Reading an antibody interface on a Sel1 repeat protein

Our target is a Sel1 repeat family protein from the diatom Thalassiosira oceanica, or possibly one domain of it. The site is mostly helical, with a short stretch of loop.

Here is the target: MAKAFRHFEEAAMSGHVPARYKLGYMECEAGNYDLALQHWMIAAKMGEENSLNLVKSLFVAGLATKADYAAALRGYQSAIEEMSSPDRDKAENIGS

And here is the starting binder, an antibody Fv: VH: EVKLQESGPSLVKPSQTLSLTCSVTGDSVSSGSWSWIRQFPGNRLEYMGFVLDPRLSYYNPSLKSRISITRDTSKNQYYLDLNSVTTEDTAVYYCANDNLKYWGQGTTVTVSS VL: DIELTQSPATLSVTPGNSVSISCRASQSLTAPYGIQLLFWYQQKSHESPRLLIKYASTLVSGIPSRFSGSGSGTDFTLSINSVETEDLAVYFCQQVSEGSVTFGGGTKLEIK

Backbone model:
Amino acid sequence: MAKAFRHFEEAAMSGHVPARYKLGYMECEAGNYDLALQHWMIAAKMGEENSLNLVKSLFVAGLATKADYAAALRGYQSAIEEMSSPDRDKAENIGS
Amino acid sequence: EVKLQESGPSLVKPSQTLSLTCSVTGDSVSSGSWSWIRQFPGNRLEYMGFVLDPRLSYYNPSLKSRISITRDTSKNQYYLDLNSVTTEDTAVYYCANDNLKYWGQGTTVTVSS
Amino acid sequence: DIELTQSPATLSVTPGNSVSISCRASQSLTAPYGIQLLFWYQQKSHESPRLLIKYASTLVSGIPSRFSGSGSGTDFTLSINSVETEDLAVYFCQQVSEGSVTFGGGTKLEIK
């Protein structure tokens, strides 16, 4: 389901389809922090960079656990590698 | 109470590798993240990076090609290696836990011929 | 990179008076929870930095109540009410937004 992720931002910009990132925001506004984090973790594991950076920032701020960030990062890296061509671009610095 | 203590050389020659050790008591380096921060003459602070586990680290992009942060859970220590130093790397180097609540006392490193 | 600009660079105050230190971010530091990813530190001479304020406004346990933080988005303030001589220090803001960590340039508080 890595391809569903690439439509997240477009869906959110159109305002017609809930994006996984947006769903996390909606849960956060309802006070459901754990559910919000789960949505962002899923988006990061599908290769969404903004969600990965959000999970990283929450971890650094003490609002997410080491396990949360490690899982998100590992899933993100796997998703990015799966999307890459056989000739793989030069390793991008994912920063973490 | 968590205590951190930096150790290593106070003088390093240009082009060499700066290697520092942070010894931790009161917590395990296997839990959380463990940071290095440096402070230049004139008070400017620069966050250098953290280690989460051997393959999961964050490095300040300005240092990425030169920096490595590693840990040894059996010794409860973590390390900074900064390659190819110049006089611009002269600073006080601090180790700190995640959240930057507990800091070491800092160690002054001078890069000079 | 998110830049943090502190002002003033140096501030001189008579004990008992109040001061404010500004930190301005080049981008919003608001997390989706409305949490401000901005922190304040105090560094006295020959000491390591000490965390004062988390999340722009949450006072750390053990820090005197004369310290407070406020602001949101891009504009933040550290306030010290009734400054004491022991408050002589450099004060730094720090951000952890966008997956990065940076510090402000510092504000030196001098006691007259």

Heavy and light always refer to the antibody, and numbering runs sequentially along each chain. Every structure and binding effect here is inferred by computation, not observed. We compare each mutant with the current lead, beginning with the starting antibody.

Take heavy L52→N, in CDR-H2. Modeling suggests that it loosens binding. The leucine lies against target F59, K66, Y69 and A70, and the mutant cannot be placed reliably. Asparagine is similar in size but polar, so this patch probably wants a greasy side chain.

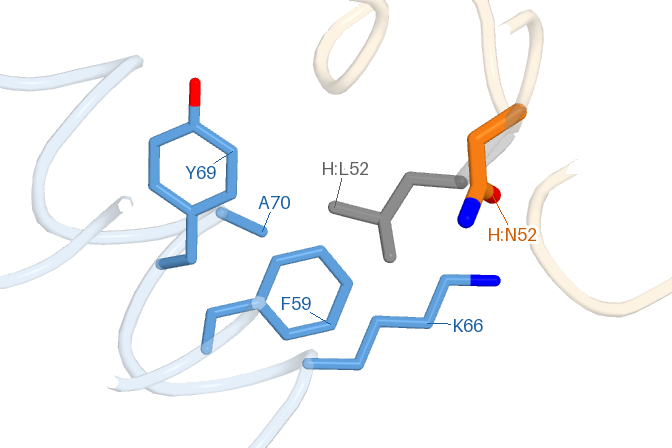
Heavy L52→N near target F59, K66, Y69 and A70, with the old side chain gray, the new one orange and the target blue. Each close-up shows one of several predicted models, with close polar atoms joined by dashes; the description keeps to bonds found in a majority of the models.

As for heavy F50→I with light P32→V, the prediction is much looser binding. In the lead, heavy F50 meets target F59 and Y69, while light P32 meets target W40 and L54. No dependable complex emerges. Both replacements are hydrophobic, so shape may matter, though we cannot separate them.

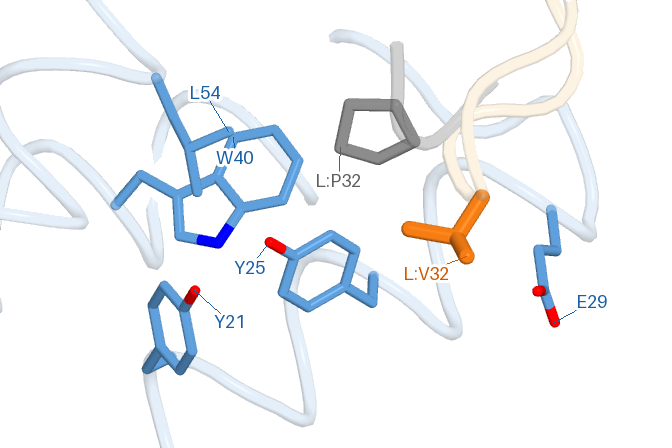
Light P32→V near target Y25, W40 and L54.

Following heavy S31→A and heavy L52→H, predicted binding is greatly reduced. The serine only grazes target K66, and the mutant's placement is uncertain. A polar ring in the leucine's patch is the likelier culprit, but it is not tested alone.

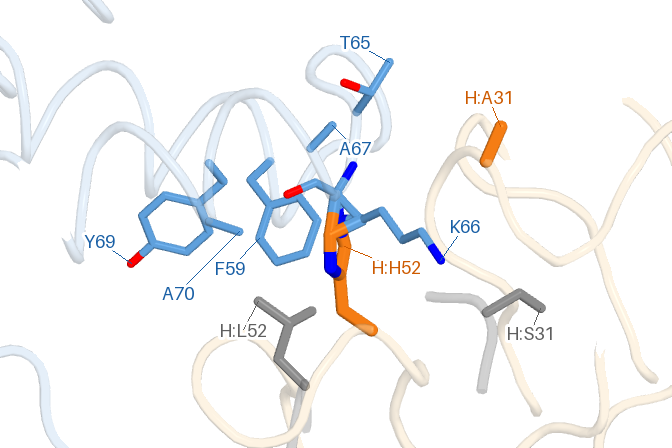
Heavy S31→A and L52→H near target F59, K66, Y69 and A70.

Should we make heavy S57→A, recognition is expected to stay about the same. The pose shifts, but neither side chain keeps steady contact with the target, so the hydroxyl seems dispensable. We keep the lead.

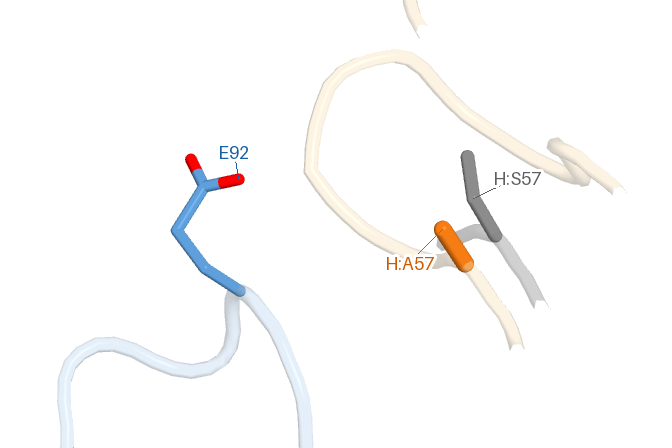
Heavy S57→A with target E92.

The modeled complex suggests that light Y55→P, in CDR-L2, weakens binding. Tyrosine hydrogen-bonds to the backbone of target A61 and rests on A61 and L63. The mutant has no trustworthy pose, plausibly because proline lacks both the reach and the hydroxyl.

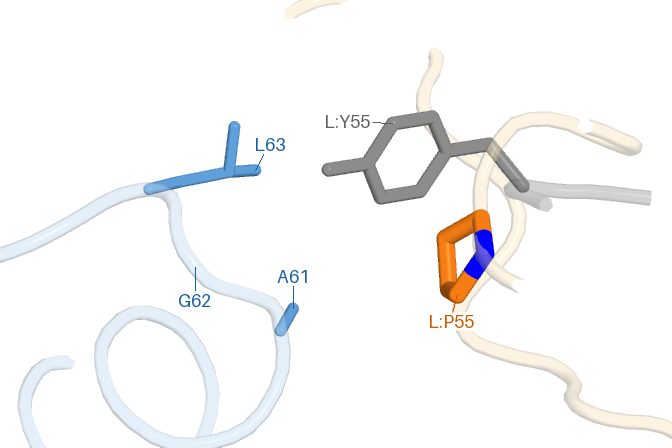
Light Y55→P near target A61, G62 and L63.

What about heavy L52→F with light Y33→W? This mutant is predicted to bind much like the lead, in a shifted pose. Phenylalanine keeps target K66 and A70 but loses F59, Y69 and the backbone hydrogen bond to K66. Tryptophan, in CDR-L1, stays on target C28 and Y33, trading a hydrogen bond for contact with L58. Heavy L56 also reaches target R74. Gains and losses may cancel, and the lead stands.

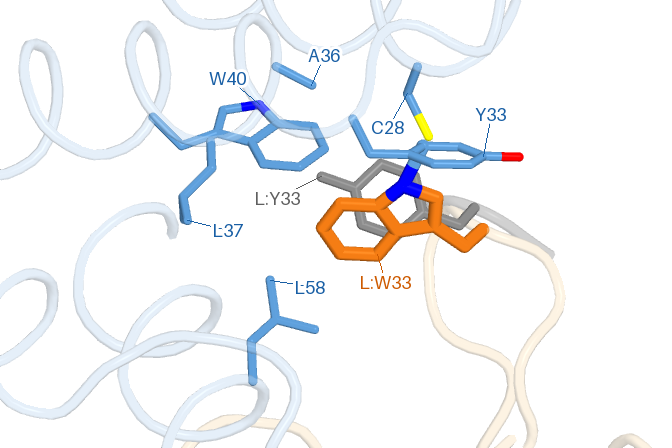
Light Y33→W near target C28, Y33, W40 and L58.

With heavy F50→S, computed binding drops sharply, and the antibody finds no convincing position. This change comes alone, so we can infer that the ring lying against target F59 and Y69 is an important support.

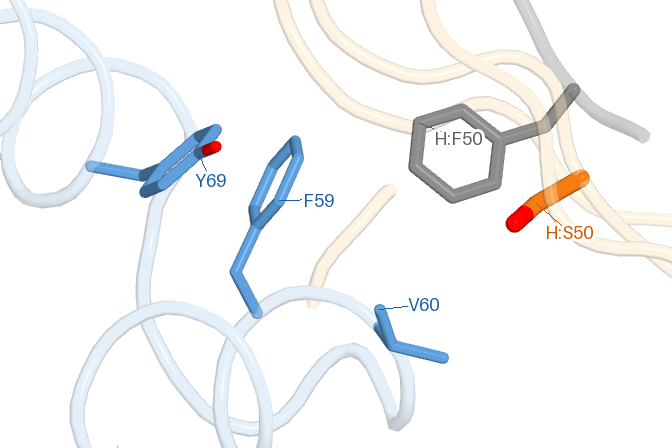
Heavy F50→S near target F59, V60 and Y69.

Make light L37→F and light S97→P together, and recognition is expected to deteriorate badly. Both original residues only brush target S57, the leucine also A61, and the mutant cannot be positioned with confidence. Such faint contacts explain little; added bulk or a stiffened CDR-L3 might disturb the loops.

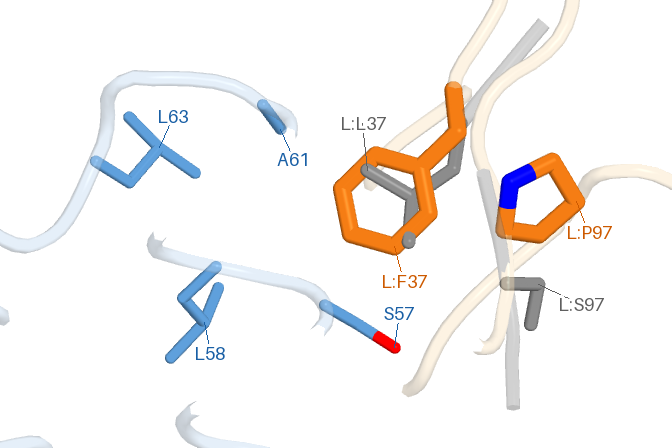
Light L37→F and S97→P near target S57, L58, A61 and L63.

For heavy F50→N, the model suggests far looser binding, again without a reliable pose. An amide apparently replaces the ring no better than a hydroxyl does against target F59 and Y69.

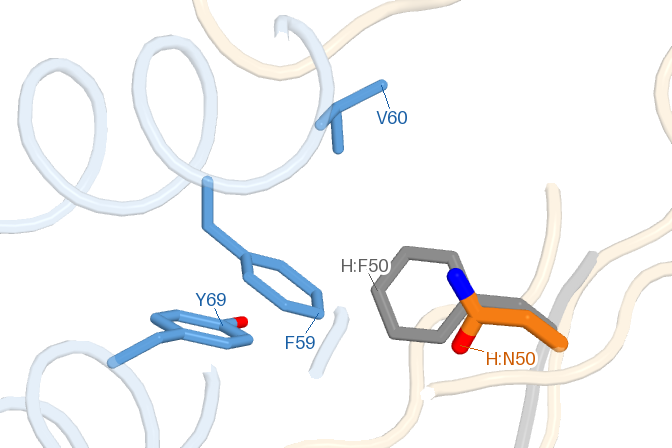
Heavy F50→N, overlaid on the lead's pose, near target F59, V60 and Y69.

Now heavy Y58→N, in CDR-H2: predicted binding is about level with the lead. Tyrosine leans on target K56; asparagine keeps that contact and adds a hydrogen bond. The pose shifts, and light G99 makes a backbone hydrogen bond with target N53. The ring seems replaceable, but we do not adopt the change.

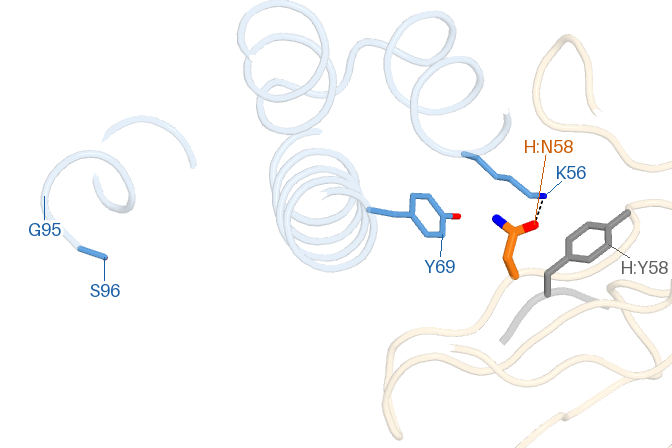
Heavy Y58→N near target K56 and Y69.

After light L37→S and light E98→S, modeled binding is much reduced, and the pose is unresolved. Light L37 scarcely meets the target, and light E98 has a backbone hydrogen bond with target S57, which serine could in principle keep. The contacts leave this unexplained.

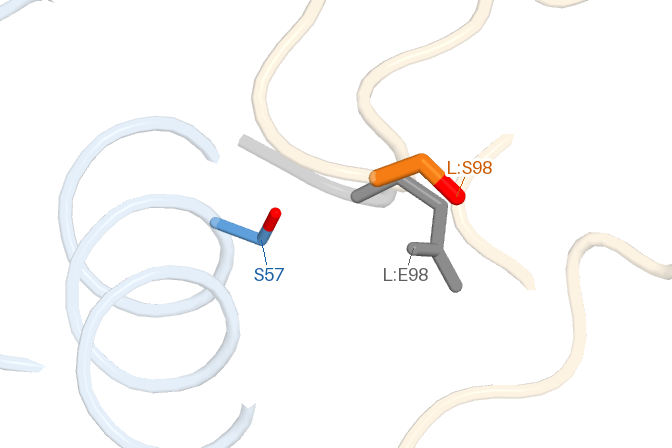
Light E98→S, overlaid on the lead's pose, near target S57.

If we combine heavy L52→S and heavy L56→I, recognition is predicted to suffer greatly. These leucines cover neighboring surface, with heavy L56 on target A70 and L73. No credible pose results. A small polar residue at heavy 52 could account for it, though isoleucine's different branching may contribute.

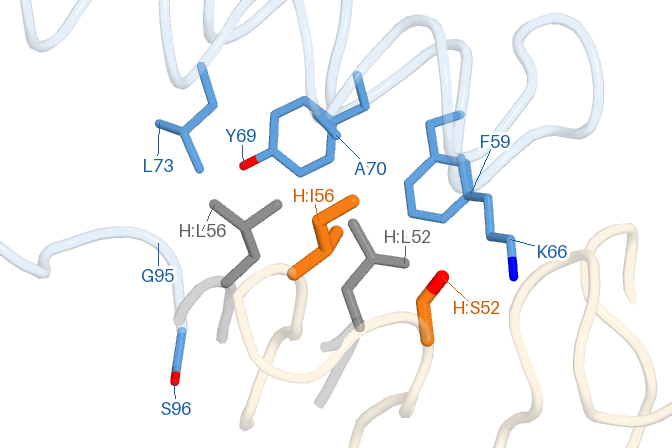
Heavy L52→S and L56→I near target F59, Y69, A70 and L73.

Modeling of heavy L52→K with light F39→H suggests much weaker binding, with no settled placement. Lysine would bring positive charge to a hydrophobic patch beside target K66, and histidine would put a more polar ring on target A61. Either could be costly.

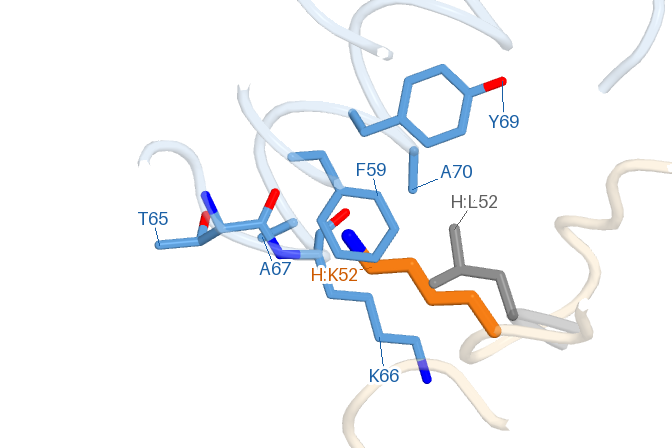
Heavy L52→K, overlaid on the lead's pose, near target F59, K66, Y69 and A70.

Consider heavy Y58→Q with light Y33→P. This mutant is predicted to bind far more tightly, and it becomes the current lead. Where heavy Y58 leaned on target K56, glutamine hydrogen-bonds to target Y69 and touches L73. Proline keeps target C28 and Y33 but gives up the hydrogen bond. As the pose shifts, heavy F50 picks up target K56, and target K66 gains a backbone hydrogen bond with heavy G32 and a salt bridge with heavy D53. That reseating may explain the gain, but this pair alone cannot assign credit.

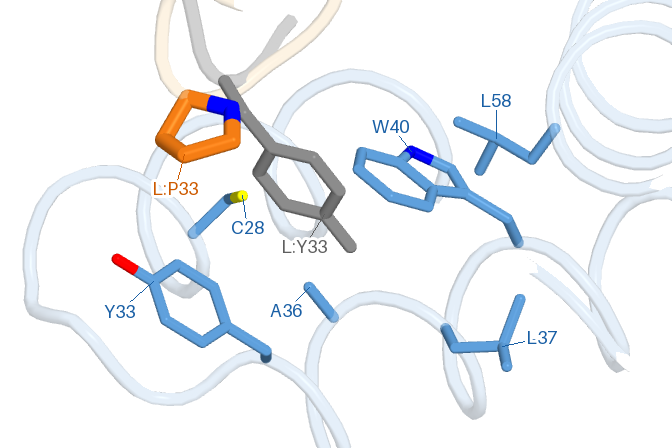
Light Y33→P near target C28, Y33, W40 and L58.

Following heavy S30→D and heavy Y59→F, predicted binding falls steeply. Heavy 30 keeps its backbone hydrogen bond to target K66, heavy 59 has no steady contact either way, and heavy Q58 adds packing against target Y69. Nothing there explains the loss.

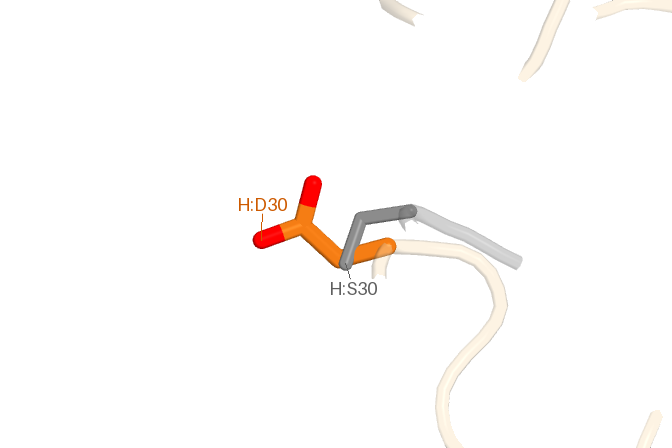
Heavy S30→D, with no target residue near enough to draw.

Should we introduce light T30→E, recognition is expected to improve, so we carry it forward. Neither residue steadily touches the target, but its CDR-L1 neighbors move. Light P32 trades target Y25 for L58, and light P33 leaves target Y33 for Y25 and E29. The benefit is probably indirect, through how the loop sits.

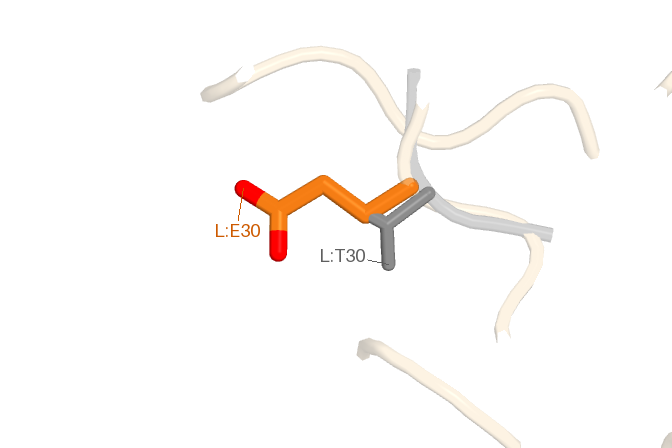
Light T30→E, with no target residue near enough to draw.

The model suggests that heavy Q58→Y, restoring the original residue, loosens binding. Tyrosine returns to target K56, abandoning Y69 and L73. Heavy L56 swaps target R74 for A70, and target K66 loses its bonds to heavy G32 and D53. This isolates the glutamine, which appears to help hold that arrangement.

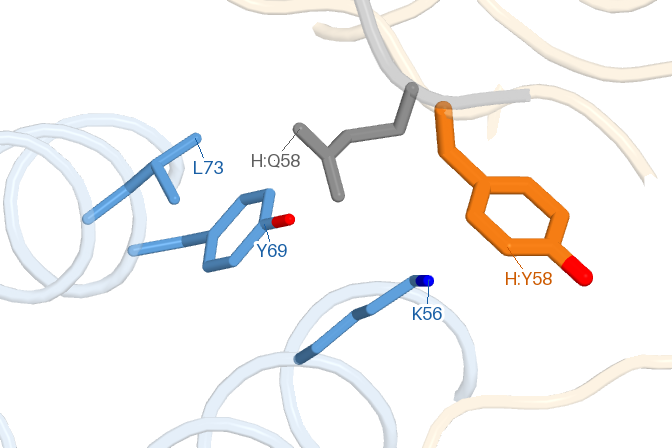
Heavy Q58→Y near target K56, Y69 and L73.

And heavy G32→F, in CDR-H1? Predicted binding is far looser. The backbone hydrogen bond to target K66 survives, and new packing appears, including heavy D98 on target F59. The contacts do not account for the result; perhaps the loop needs glycine's flexibility.

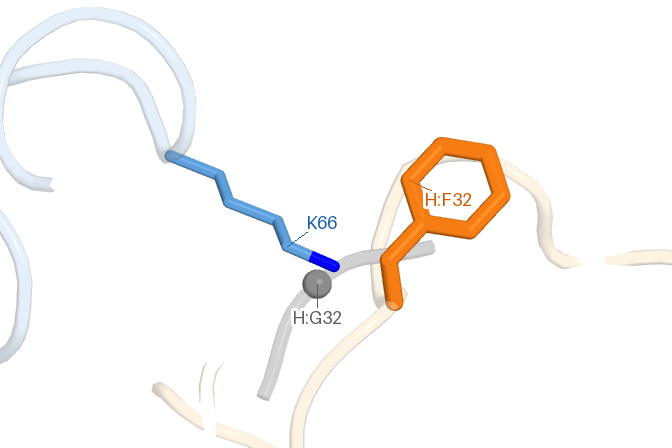
Heavy G32→F near target K66.

The best design therefore carries heavy Y58→Q, light Y33→P and light T30→E. It is predicted to bind far better than the start, with moderate confidence in the modeled interface.

Here is its sequence: VH: EVKLQESGPSLVKPSQTLSLTCSVTGDSVSSGSWSWIRQFPGNRLEYMGFVLDPRLSQYNPSLKSRISITRDTSKNQYYLDLNSVTTEDTAVYYCANDNLKYWGQGTTVTVSS VL: DIELTQSPATLSVTPGNSVSISCRASQSLEAPPGIQLLFWYQQKSHESPRLLIKYASTLVSGIPSRFSGSGSGTDFTLSINSVETEDLAVYFCQQVSEGSVTFGGGTKLEIK

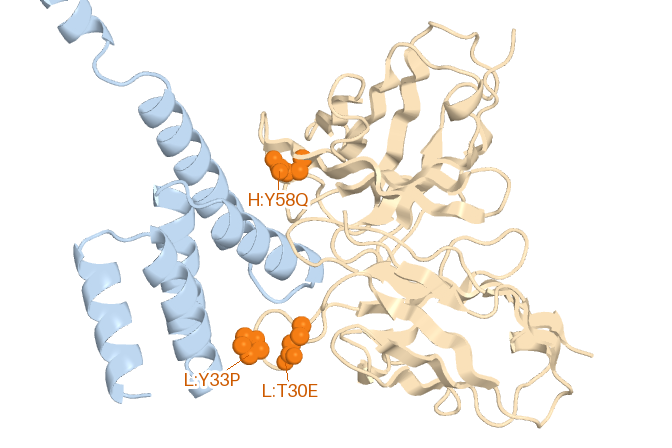
The final complex, with the target pale blue, the binder pale orange and the changed side chains as orange spheres.

So what does this target want? The predictions favor a hydrophobic center on target F59, Y69 and A70, covered by an aromatic ring at heavy 50 and leucine at heavy 52, where phenylalanine is tolerated in one paired mutant. Around it, they favor glutamine at heavy 58, hydrogen-bonding to target Y69, and glycine at heavy 32. Heavy D53 supplies negative charge to target K66 and R74, though it was never varied.

On the light chain, the predictions favor tyrosine at 55 against target A61 and L63, and glutamate at 30, just outside the interface. The favored design also sets light P32 and P33 against the surface around target C28, and the CDR-L3 backbone along target N53, K56 and S57, though their separate contributions remain untested.

The models argue against polar residues at heavy 50 or 52, phenylalanine at heavy 32 and proline at light 55. They also urge caution with residues that have only faint or backbone contacts, since changing those can bring large predicted losses.